Point mutations in a nanobody directed at a COQ9 C-terminal domain-containing protein

The target was a COQ9 C-terminal domain-containing protein from Halomonadaceae.

Target sequence: MTMIAIQDSSDSKASPFADHIVDEAVRQAEERGWQAVRLSEVAHSLELPMSVVLERFRDMDDVANAWFQRGWRAMLAEKPNTFEDWPERIRIEHCLLAWFDAFAAHRRVTVQMLRTKAHLPHLHTWVPMAFDLSRTVQWLREAARLEARYGTRRAQVEEVALTSLFVATLAVWSCDSSAGQRRTRQFVERRLKRGESCMKWVPGMKRKAASPASASL

Starting nanobody, numbered sequentially rather than by an antibody scheme: QVQLQESGGGLVQAGGSLRLTCALSERLSRSYYLGWFRQPPGKEREFVASLYLMVDSTHYTDSVKGRFTISRDNAENTLYLQMNSLKTEDTAVYYCAARPGGVTMTAENVDYWGQGTQVTVSS

Computed backbone of the complex, before any changes:
Amino acid sequence: MTMIAIQDSSDSKASPFADHIVDEAVRQAEERGWQAVRLSEVAHSLELPMSVVLERFRDMDDVANAWFQRGWRAMLAEKPNTFEDWPERIRIEHCLLAWFDAFAAHRRVTVQMLRTKAHLPHLHTWVPMAFDLSRTVQWLREAARLEARYGTRRAQVEEVALTSLFVATLAVWSCDSSAGQRRTRQFVERRLKRGESCMKWVPGMKRKAASPASASL
Amino acid sequence: QVQLQESGGGLVQAGGSLRLTCALSERLSRSYYLGWFRQPPGKEREFVASLYLMVDSTHYTDSVKGRFTISRDNAENTLYLQMNSLKTEDTAVYYCAARPGGVTMTAENVDYWGQGTQVTVSS
């Protein structure tokens, strides 16, 4: 009799309608480009009233923001039991690539979303983009379980280095059509090795040495 | 893009051993998981073992711990599953699998599957 499944959680991970709206918007963007997708067309395709869609998403930028949250969730996903024993460089590499792997199937649309944010009126889009970048870097630090406390000199150096790494990786990734995102993976590996070497020369910024236990297997 | 080809399956008596081999068509990044899943008759595909290439970290389902060993050979671009002390319950189609790192390997998040190889353990 009552087989209608009504969405019940307001704070839940990914309401069924919210995820469906984002997925459909991305699917339409694969066909027509991100700038050509309209929220009303997404609603129509899903057979949802616009009032239901507008409860969660006021515009396509809100949809894009929900899309980018999937990258943050991927970075924060549950880690192997041995994760804390890995060298810090390896933990950072693992988490950074999780963000890019989350969008691998829809790289072109994701790049279009970023470019749309960059082409809106300068002050209204650039400040939120700077906050989004800073937030992403803070989550990368959290996901990789870096020890420096917020506001310390070590944390400030790390934030600058990780921001530079993320932006440079994003630039490489935006043009990466290789199988399995091989160019992005190689870039991240090389850049982190170089960054680790540079950190040895920063006074008071020594890194914990990697454990040789995994190599002795 | 990446093709996985299993071999080494067959019929074996309980208590015996087999070694499965998975040939990869190209070298994968060290930020990948490689692994083995199996599908018993009439059941869903289930996790057996995984190897995270970045640190060579292994993980096994409880029913195979101590009996199965996952390993790889970088020079030949191959993944192995050494199966010892086989039981009739180990009878299944075994699949080689690969996925990018960042999230642990499950049947729902695998990017590349092999064709499968039959392992039959007789009593």
């Amino acid at each position: 009799m009552t087989m209608i499944a009504i969405q019940d959680s307001s704070d839940s991970k990914a309401s069924p309608f919210a995820d469906h709206i984002v997925d459909e918007a991305v699917r339409q963007a694969e066909e027509r480009g991100w700038q050509a997708v309209r929220l009303s067309e997404v609603a129509h395709s899903l057979e949802l009233p616009m009032s239901v869609v507008l409860e969660r998403f006021r515009d396509m930028d809100d949809v894009a923001n929900a899309w980018f949250q999937r990258g943050w969730r991927a970075m924060l996903a549950e880690k192997p039991n041995t994760f804390e024993d890995w060298p810090e460089r390896i933990r950072i590499e693992h988490c950074l690539l999780a963000w890019f792997d989350a969008f691998a199937a829809h790289r072109r649309v994701t790049v279009q979303m970023l470019r749309t944010k960059a082409h809106l009126p300068h002050l209204h889009t650039w400040v939120p983009m700077a906050f989004d970048l800073s937030r992403t870097v803070q989550w990368l630090r959290e996901a990789a379980r870096l020890e420096a406390r917020y506001g310390t000199r070590r944390a400030q150096v790390e934030e600058v280095a990780l921001t530079s790494l993320f932006v440079a990786t994003l630039a490489v990734w935006s043009c990466d059509s290789s199988a399995g995102q091989r160019r992005t993976r190689q870039f991240v590996e090389r850049r982190l090795k170089r960054g680790e070497s540079c950190m040895k020369w920063v006074p008071g910024m020594k890194r914990k040495a990697a454990s040789p236990a995994s190599a002795s297997l | 893009q990446v093709q996985l080809q299993e071999s080494g399956g067959g019929l074996v008596q309980a208590g015996g051993s087999l070694r499965l081999t998975c040939a990869l068509s190209e070298r994968l990044s060290r930020s990948y998981y490689l692994g083995w899943f199996r599908q018993p008759p009439g059941k869903e595909r289930e996790f057996v073992a995984s190897l995270y290439l970045m640190v060579d970290s292994t993980h096994y389902t409880d029913s195979v711990k101590g009996r199965f060993t996952i390993s790889r050979d970088n020079a030949e671009n191959t993944l192995y599953l050494q199966m010892n002390s086989l039981k009739t319950e180990d009878t299944a189609v075994y699949y080689c699998a690969a996925r990018p790192g960042g999230v642990t390997m499950t049947a729902e998040n695998v990017d590349y599957w092999g064709q499968g190889t039959q392992v039959t353990v007789s009593s």

All structures and changes in binding were computed rather than measured.

(1) The first candidate changed binder Ser31 to Pro in CDR1, where the serine had formed a hydrogen bond with target Arg185. The mutation was predicted to leave the nanobody binding far less tightly, and the starting design remained the parent. The variant could not be placed reliably on the target. Proline cannot donate a hydrogen bond and also constrains the backbone, and either property may have contributed.

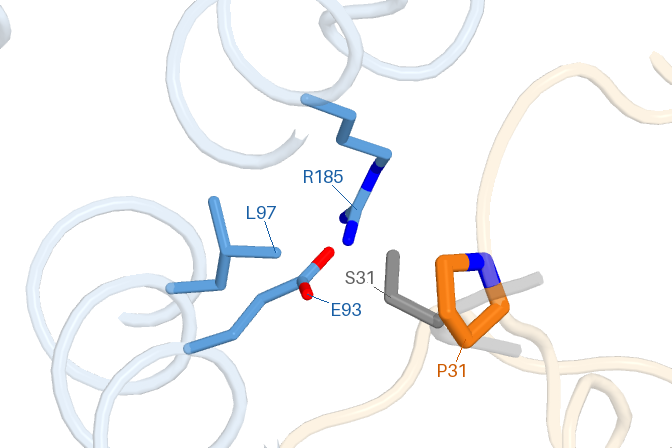
Ser31 to Pro laid onto the parent's pose, with the old side chain gray, the new one orange and target Glu93, Leu97 and Arg185 blue. Throughout, dashed lines are the polar contacts of just the one model drawn; the discussion ignores those that don't recur across predictions.

(2) In CDR3, binder Pro100, which only grazed target Asp101 and Arg185, was changed to Lys. The model suggested lower affinity than before, and the mutation was dropped. No dependable binding geometry emerged. Although lysine might have paired with Asp101, the result hinted that the compact, rigid proline ring was worth more than a complementary charge.

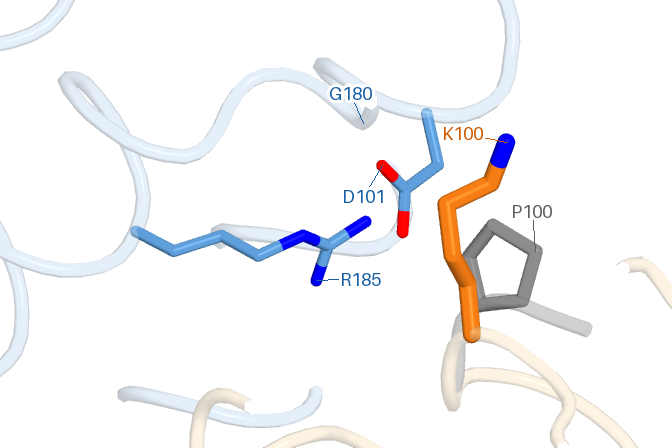
Pro100 to Lys, shown with target Asp101, Gly180 and Arg185.

(3) The mutation of Val103 to Ile enlarged a CDR3 residue that lay in marginal contact with target Ala74. This candidate was expected to associate about as readily as the parent, which was retained. Isoleucine did rest against Ala74, but the added nonpolar contact was apparently too modest to matter.

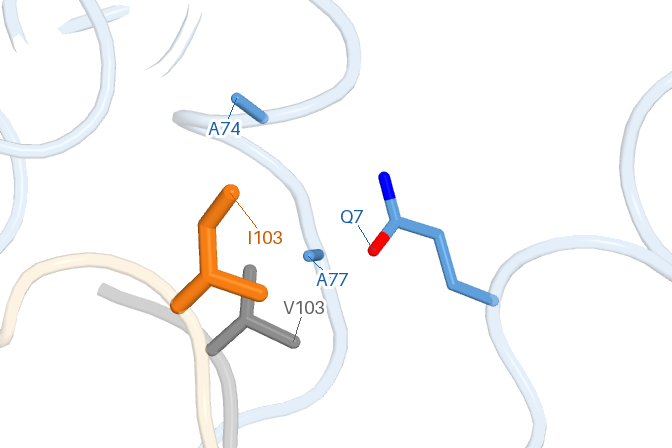
Val103 to Ile, shown with target Gln7, Ala74 and Ala77.

(4) Binder Tyr32, a CDR1 residue lying against target Arg185, was changed to Asp. Predicted binding weakened, so the tyrosine was kept. The variant's position on the target was uncertain. An aromatic ring offers a broad surface to an arginine side chain, and a short carboxylate probably could not replace it despite the favorable charge.

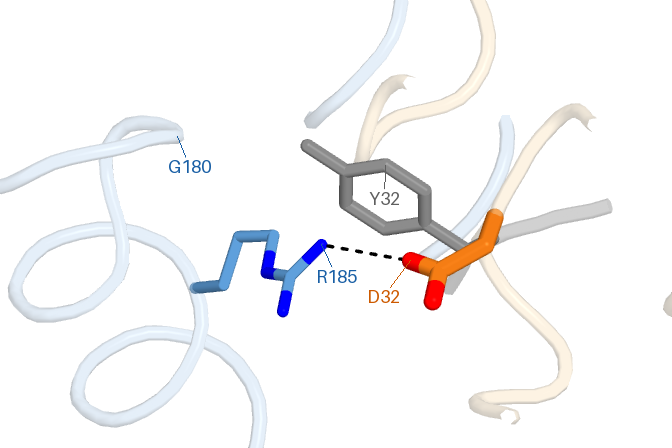
Tyr32 to Asp, shown with target Gly180 and Arg185.

(5) In CDR2, Tyr52 was changed to Pro. The tyrosine had packed against target Trp86 and His94 and formed a hydrogen bond with the histidine. Modelled affinity fell far below that of the parent, and the candidate was set aside. Its contacts could not be assigned with confidence, but proline lacks both the aromatic ring and the hydroxyl, and it may also have distorted the loop.

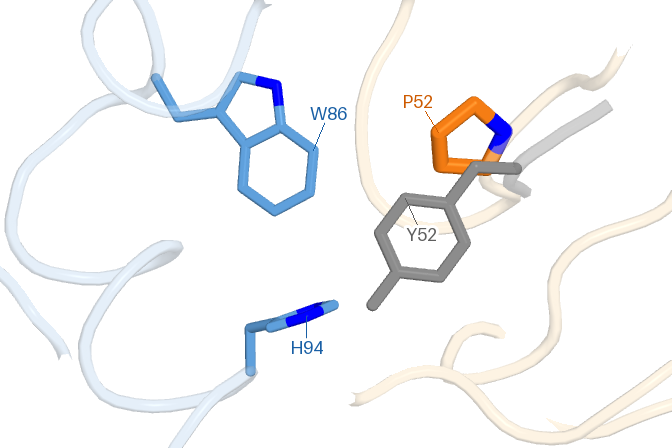
Tyr52 to Pro, shown with target Trp86 and His94.

(6) The next candidate changed Arg30 to Tyr in CDR1. The arginine had lain against target Glu189 in a salt bridge, while also sitting near the like charge of target Arg89. The variant was predicted to associate less readily and was not carried forward. No reliable arrangement of the complex was found, though losing the salt bridge plausibly cost more than relieving the repulsion gained.

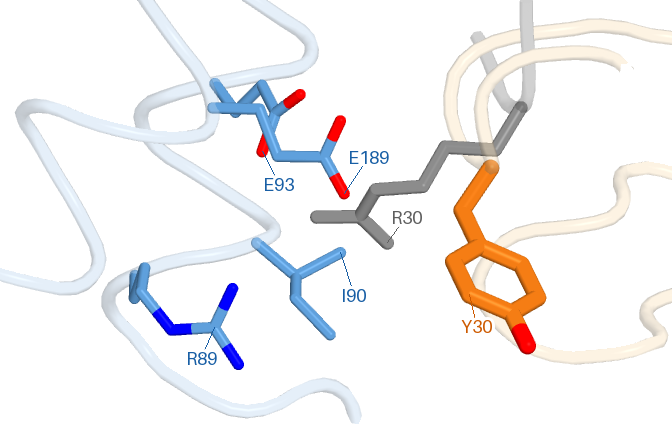
Arg30 to Tyr, shown with target Arg89, Ile90, Glu93 and Glu189.

(7) Binder Tyr32, still resting on target Arg185, was next changed to Asn. The computed result was looser binding, and the parent was unchanged. This variant also lacked a well-defined placement. Because a neutral amide had fared like the acidic aspartate, loss of the large ring seemed a better explanation for both results than charge.

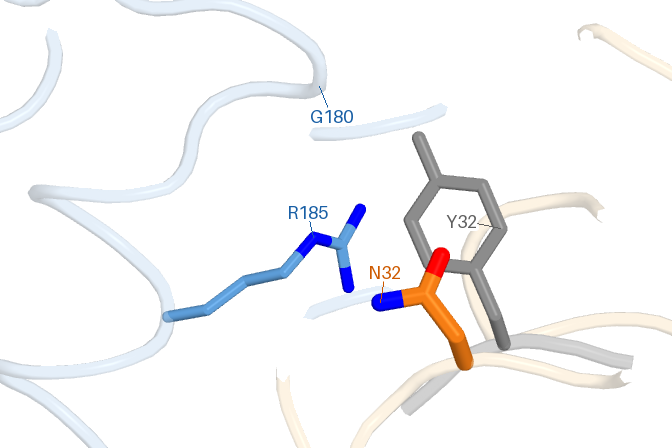
Tyr32 to Asn, shown with target Gly180 and Arg185.

(8) In CDR3, Thr104, which only brushed target Glu78 and Pro80, was changed to Ile. The model suggested higher affinity than before, and this candidate became the parent. Isoleucine settled against Glu78, Lys79 and Pro80 of the target loop, probably because its larger hydrocarbon surface suited the proline ring and the aliphatic parts of the charged residues. Elsewhere, the backbone of binder Gly102 gained a hydrogen bond to target His94, while binder Met54 lost its packing against target Glu93.

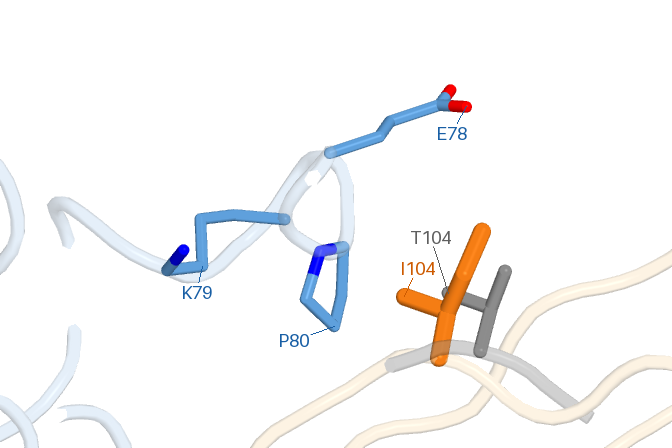
Thr104 to Ile, shown with target Glu78, Lys79 and Pro80.

(9) With Ile104 in place, Ser57 was changed to Tyr in CDR2. The serine had formed a hydrogen bond with target Thr82 and touched target Trp86. The variant was expected to associate more readily and was adopted as the parent. Tyrosine lay against target Pro80, Thr82 and Trp86 and made its hydrogen bond to Asn81 instead. This wider coverage of the target loop probably outweighed the loss of packing between binder Tyr33 and target Pro80.

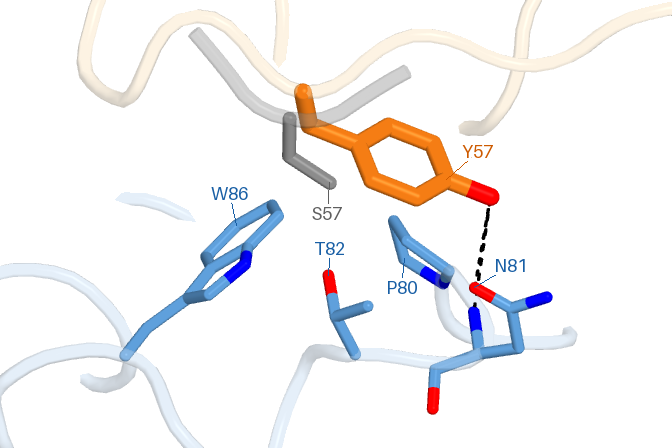
Ser57 to Tyr, shown with target Pro80, Asn81, Thr82 and Trp86.

(10) Binder Met54 of CDR2, which in this parent contacted Ile90 and Glu93 on a target helix, was changed to Tyr. The nanobody was predicted to bind about as tightly as before, and methionine was retained. Tyrosine preserved that packing and added hydrogen bonds to target Arg89, Glu93 and Glu189. Binder Pro100 also gained contact with target Arg185, while binder Val103 lost contact with target Ala74. The new bonds may only have repaid the cost of removing water from the charged groups.

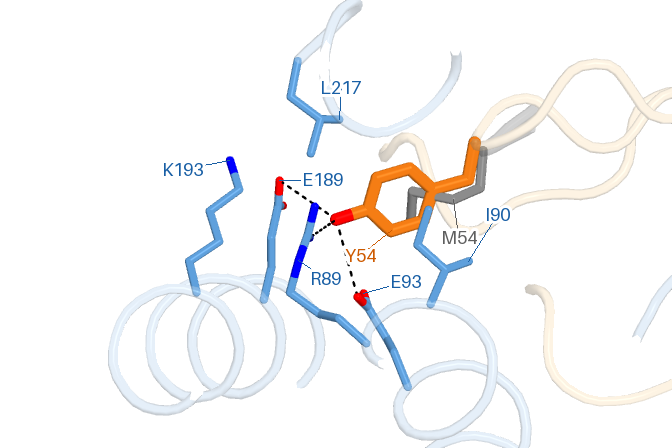
Met54 to Tyr, shown with target Arg89, Ile90, Glu93 and Glu189 among its neighbors.

(11) The mutation of Tyr57 to Phe removed the hydroxyl from a CDR2 residue that packed against target Pro80, Thr82 and Trp86 and formed a hydrogen bond with Asn81. Modelled affinity was lower than before, so tyrosine stayed. Phenylalanine kept the same packing partners but lost the hydrogen bond, suggesting that the hydroxyl accounted for at least part of the advantage of tyrosine in this parent.

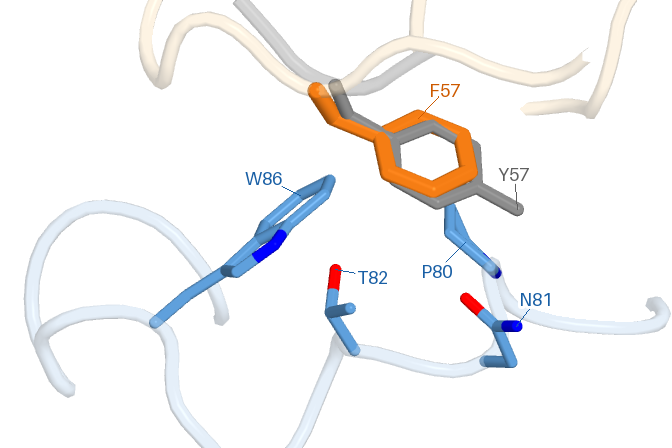
Tyr57 to Phe, shown with target Pro80, Asn81, Thr82 and Trp86.

(12) In CDR1, Ser29, by then only lightly touching target Arg185, was changed to Tyr. The candidate was computed to associate about as readily as the parent and did not replace it. Tyrosine lay against target Arg185 and Gln186 and formed a hydrogen bond with Glu189, and binder Met54 gained contact with target His94. However, binder Ile104 lost its packing against target Lys79 and Pro80, so gains in one region may have been cancelled in another.

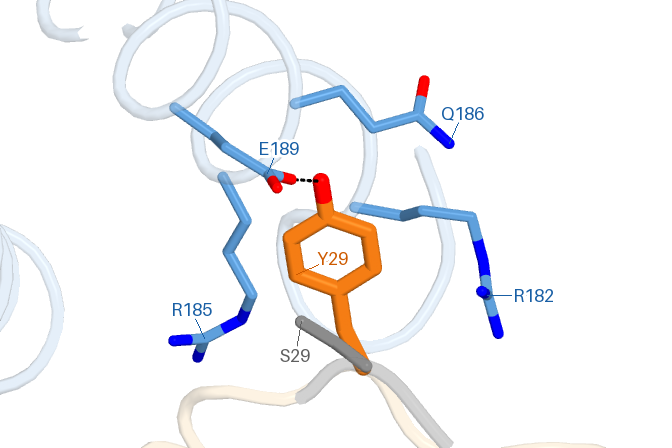
Ser29 to Tyr, shown with target Arg182, Arg185, Gln186 and Glu189.

(13) Binder Pro100, which now packed against target Asp101, was changed to Glu. Predicted binding was far weaker, and the mutation was discarded. The model gave no trustworthy structure for the complex. A carboxylate near Asp101 would probably be repelled, compounding any loss of the CDR3 shape imposed by proline.

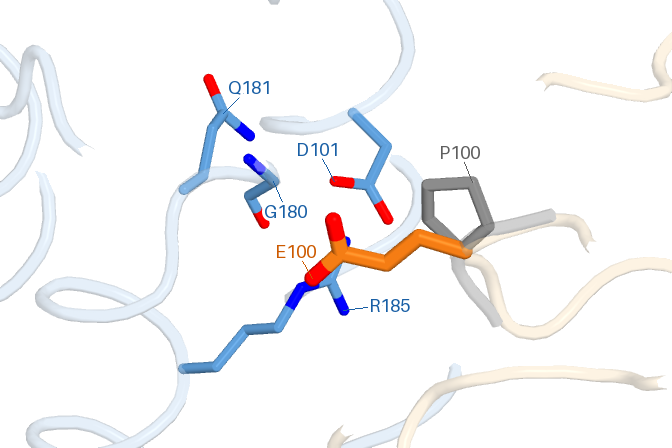
Pro100 to Glu laid onto the parent's pose, with target Asp101, Gly180, Gln181 and Arg185.

(14) The same binder Pro100, resting on target Asp101, was then changed to Phe. The model suggested much lower affinity, and proline was again kept. The variant's contacts remained unresolved. Since basic, acidic and aromatic replacements had all been unfavorable, the likeliest common cause was the loss of proline's small size or its constraint on the backbone.

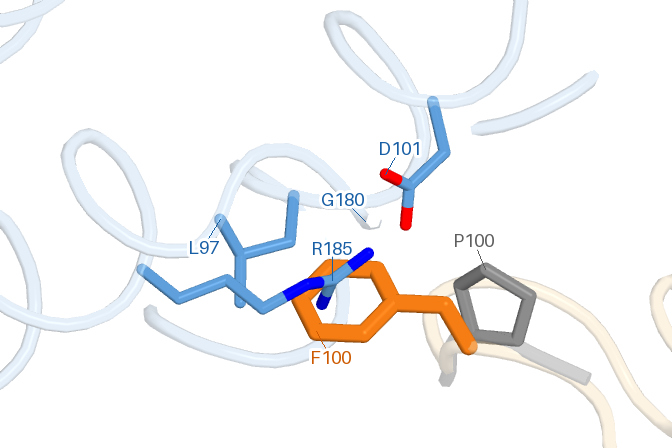
Pro100 to Phe laid onto the parent's pose, with target Leu97, Asp101, Gly180 and Arg185.

(15) In CDR3, Val103, which in this parent lay against target Ala74, was changed to Thr. The variant was predicted to associate more readily and became the parent. Threonine contacted target Ala77 and formed a hydrogen bond with the backbone of Glu78. It resembles valine in size and branching, so its hydroxyl was the likely source of the gain. Binder Tyr33 also gained packing against target Pro80 and His94, and the binder's Gly102 backbone formed a hydrogen bond with target Lys79, although binder Tyr57 lost its bond to target Asn81.

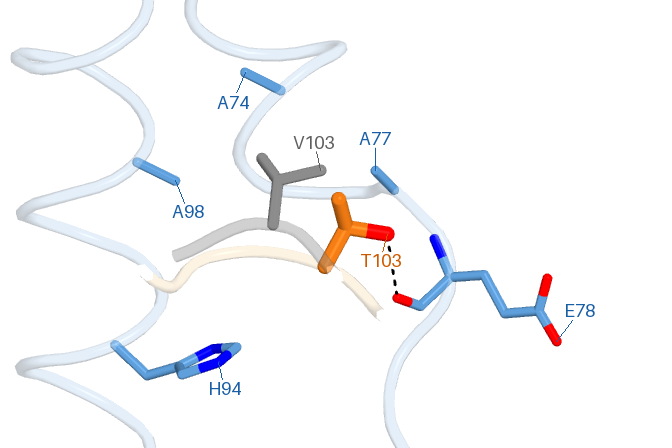
Val103 to Thr, shown with target Ala74, Ala77, Glu78, His94 and Ala98.

(16) Binder Thr103, with its contact to target Ala77 and its hydrogen bond to the Glu78 backbone, was changed to Ile. The nanobody was expected to bind less tightly, and threonine was retained. Isoleucine merely grazed target Ala74, and binder Tyr33 lost its packing against target Pro80 and His94 as well as its hydrogen bond to His94. Binder Arg30 gained a salt bridge with target Glu93 and contact with Glu189, but approached the like-charged Arg89. Isoleucine had earlier been equivalent to valine, so this result again pointed to the value of the hydroxyl.

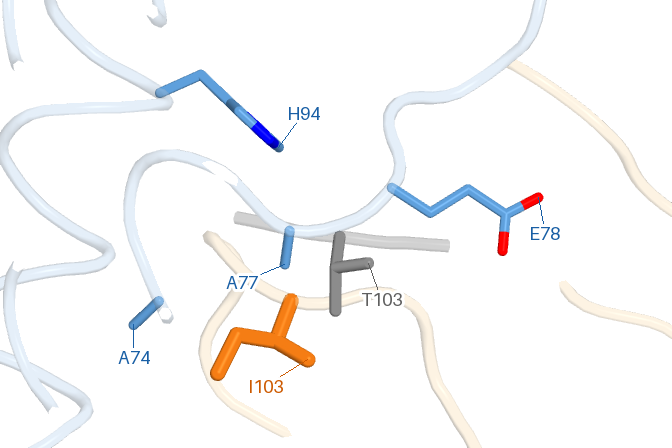
Thr103 to Ile, shown with target Ala74, Ala77, Glu78 and His94.

The best design overall was candidate 15, which combined Thr104 to Ile, Ser57 to Tyr and Val103 to Thr. It was predicted to bind far more tightly than the starting nanobody, and its interface was modelled with moderate confidence.

Final sequence: QVQLQESGGGLVQAGGSLRLTCALSERLSRSYYLGWFRQPPGKEREFVASLYLMVDYTHYTDSVKGRFTISRDNAENTLYLQMNSLKTEDTAVYYCAARPGGTIMTAENVDYWGQGTQVTVSS

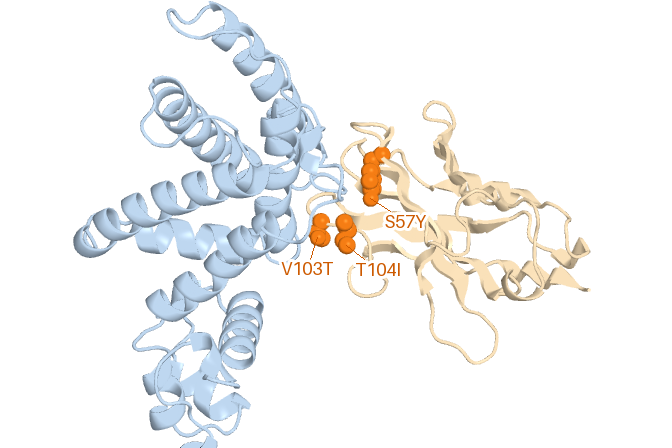
The whole final complex, with the target pale blue, the binder pale orange and the side chains that differ from the start as orange spheres.

Taken together, the predictions favored a binder that closely engaged the target loop around Ala77 to Trp86 and the nearby helical residues Ile90 and His94. In CDR3, this meant a hydrophobic isoleucine at position 104 against target Glu78 to Pro80, and a small hydroxyl-bearing residue at 103 to reach the target backbone. In CDR2, tyrosine was preferred at 52 against target Trp86 and His94, and at 57 against target Pro80 and Trp86. Phenylalanine was a poorer choice at 57, although the bond to target Asn81 was absent from the final model. Binder Tyr33, Val55 and Gly102 also formed part of the interface but were never varied, and position 54 accepted either methionine or tyrosine against target Ile90.

Around target Arg185 and Asp101, the predictions favored keeping the binder's hydrogen-bonding Ser31, aromatic Tyr32 and compact Pro100. Arginine was also preferred to tyrosine at binder position 30, though it was not among the final contacts. The changes to avoid were proline at 31 or 52, short polar residues at 32, and charged or bulky residues at 100. Extra contacts from tyrosine at 29 or 54 brought no predicted benefit, whereas every retained mutation lay against the target loop that contains Pro80.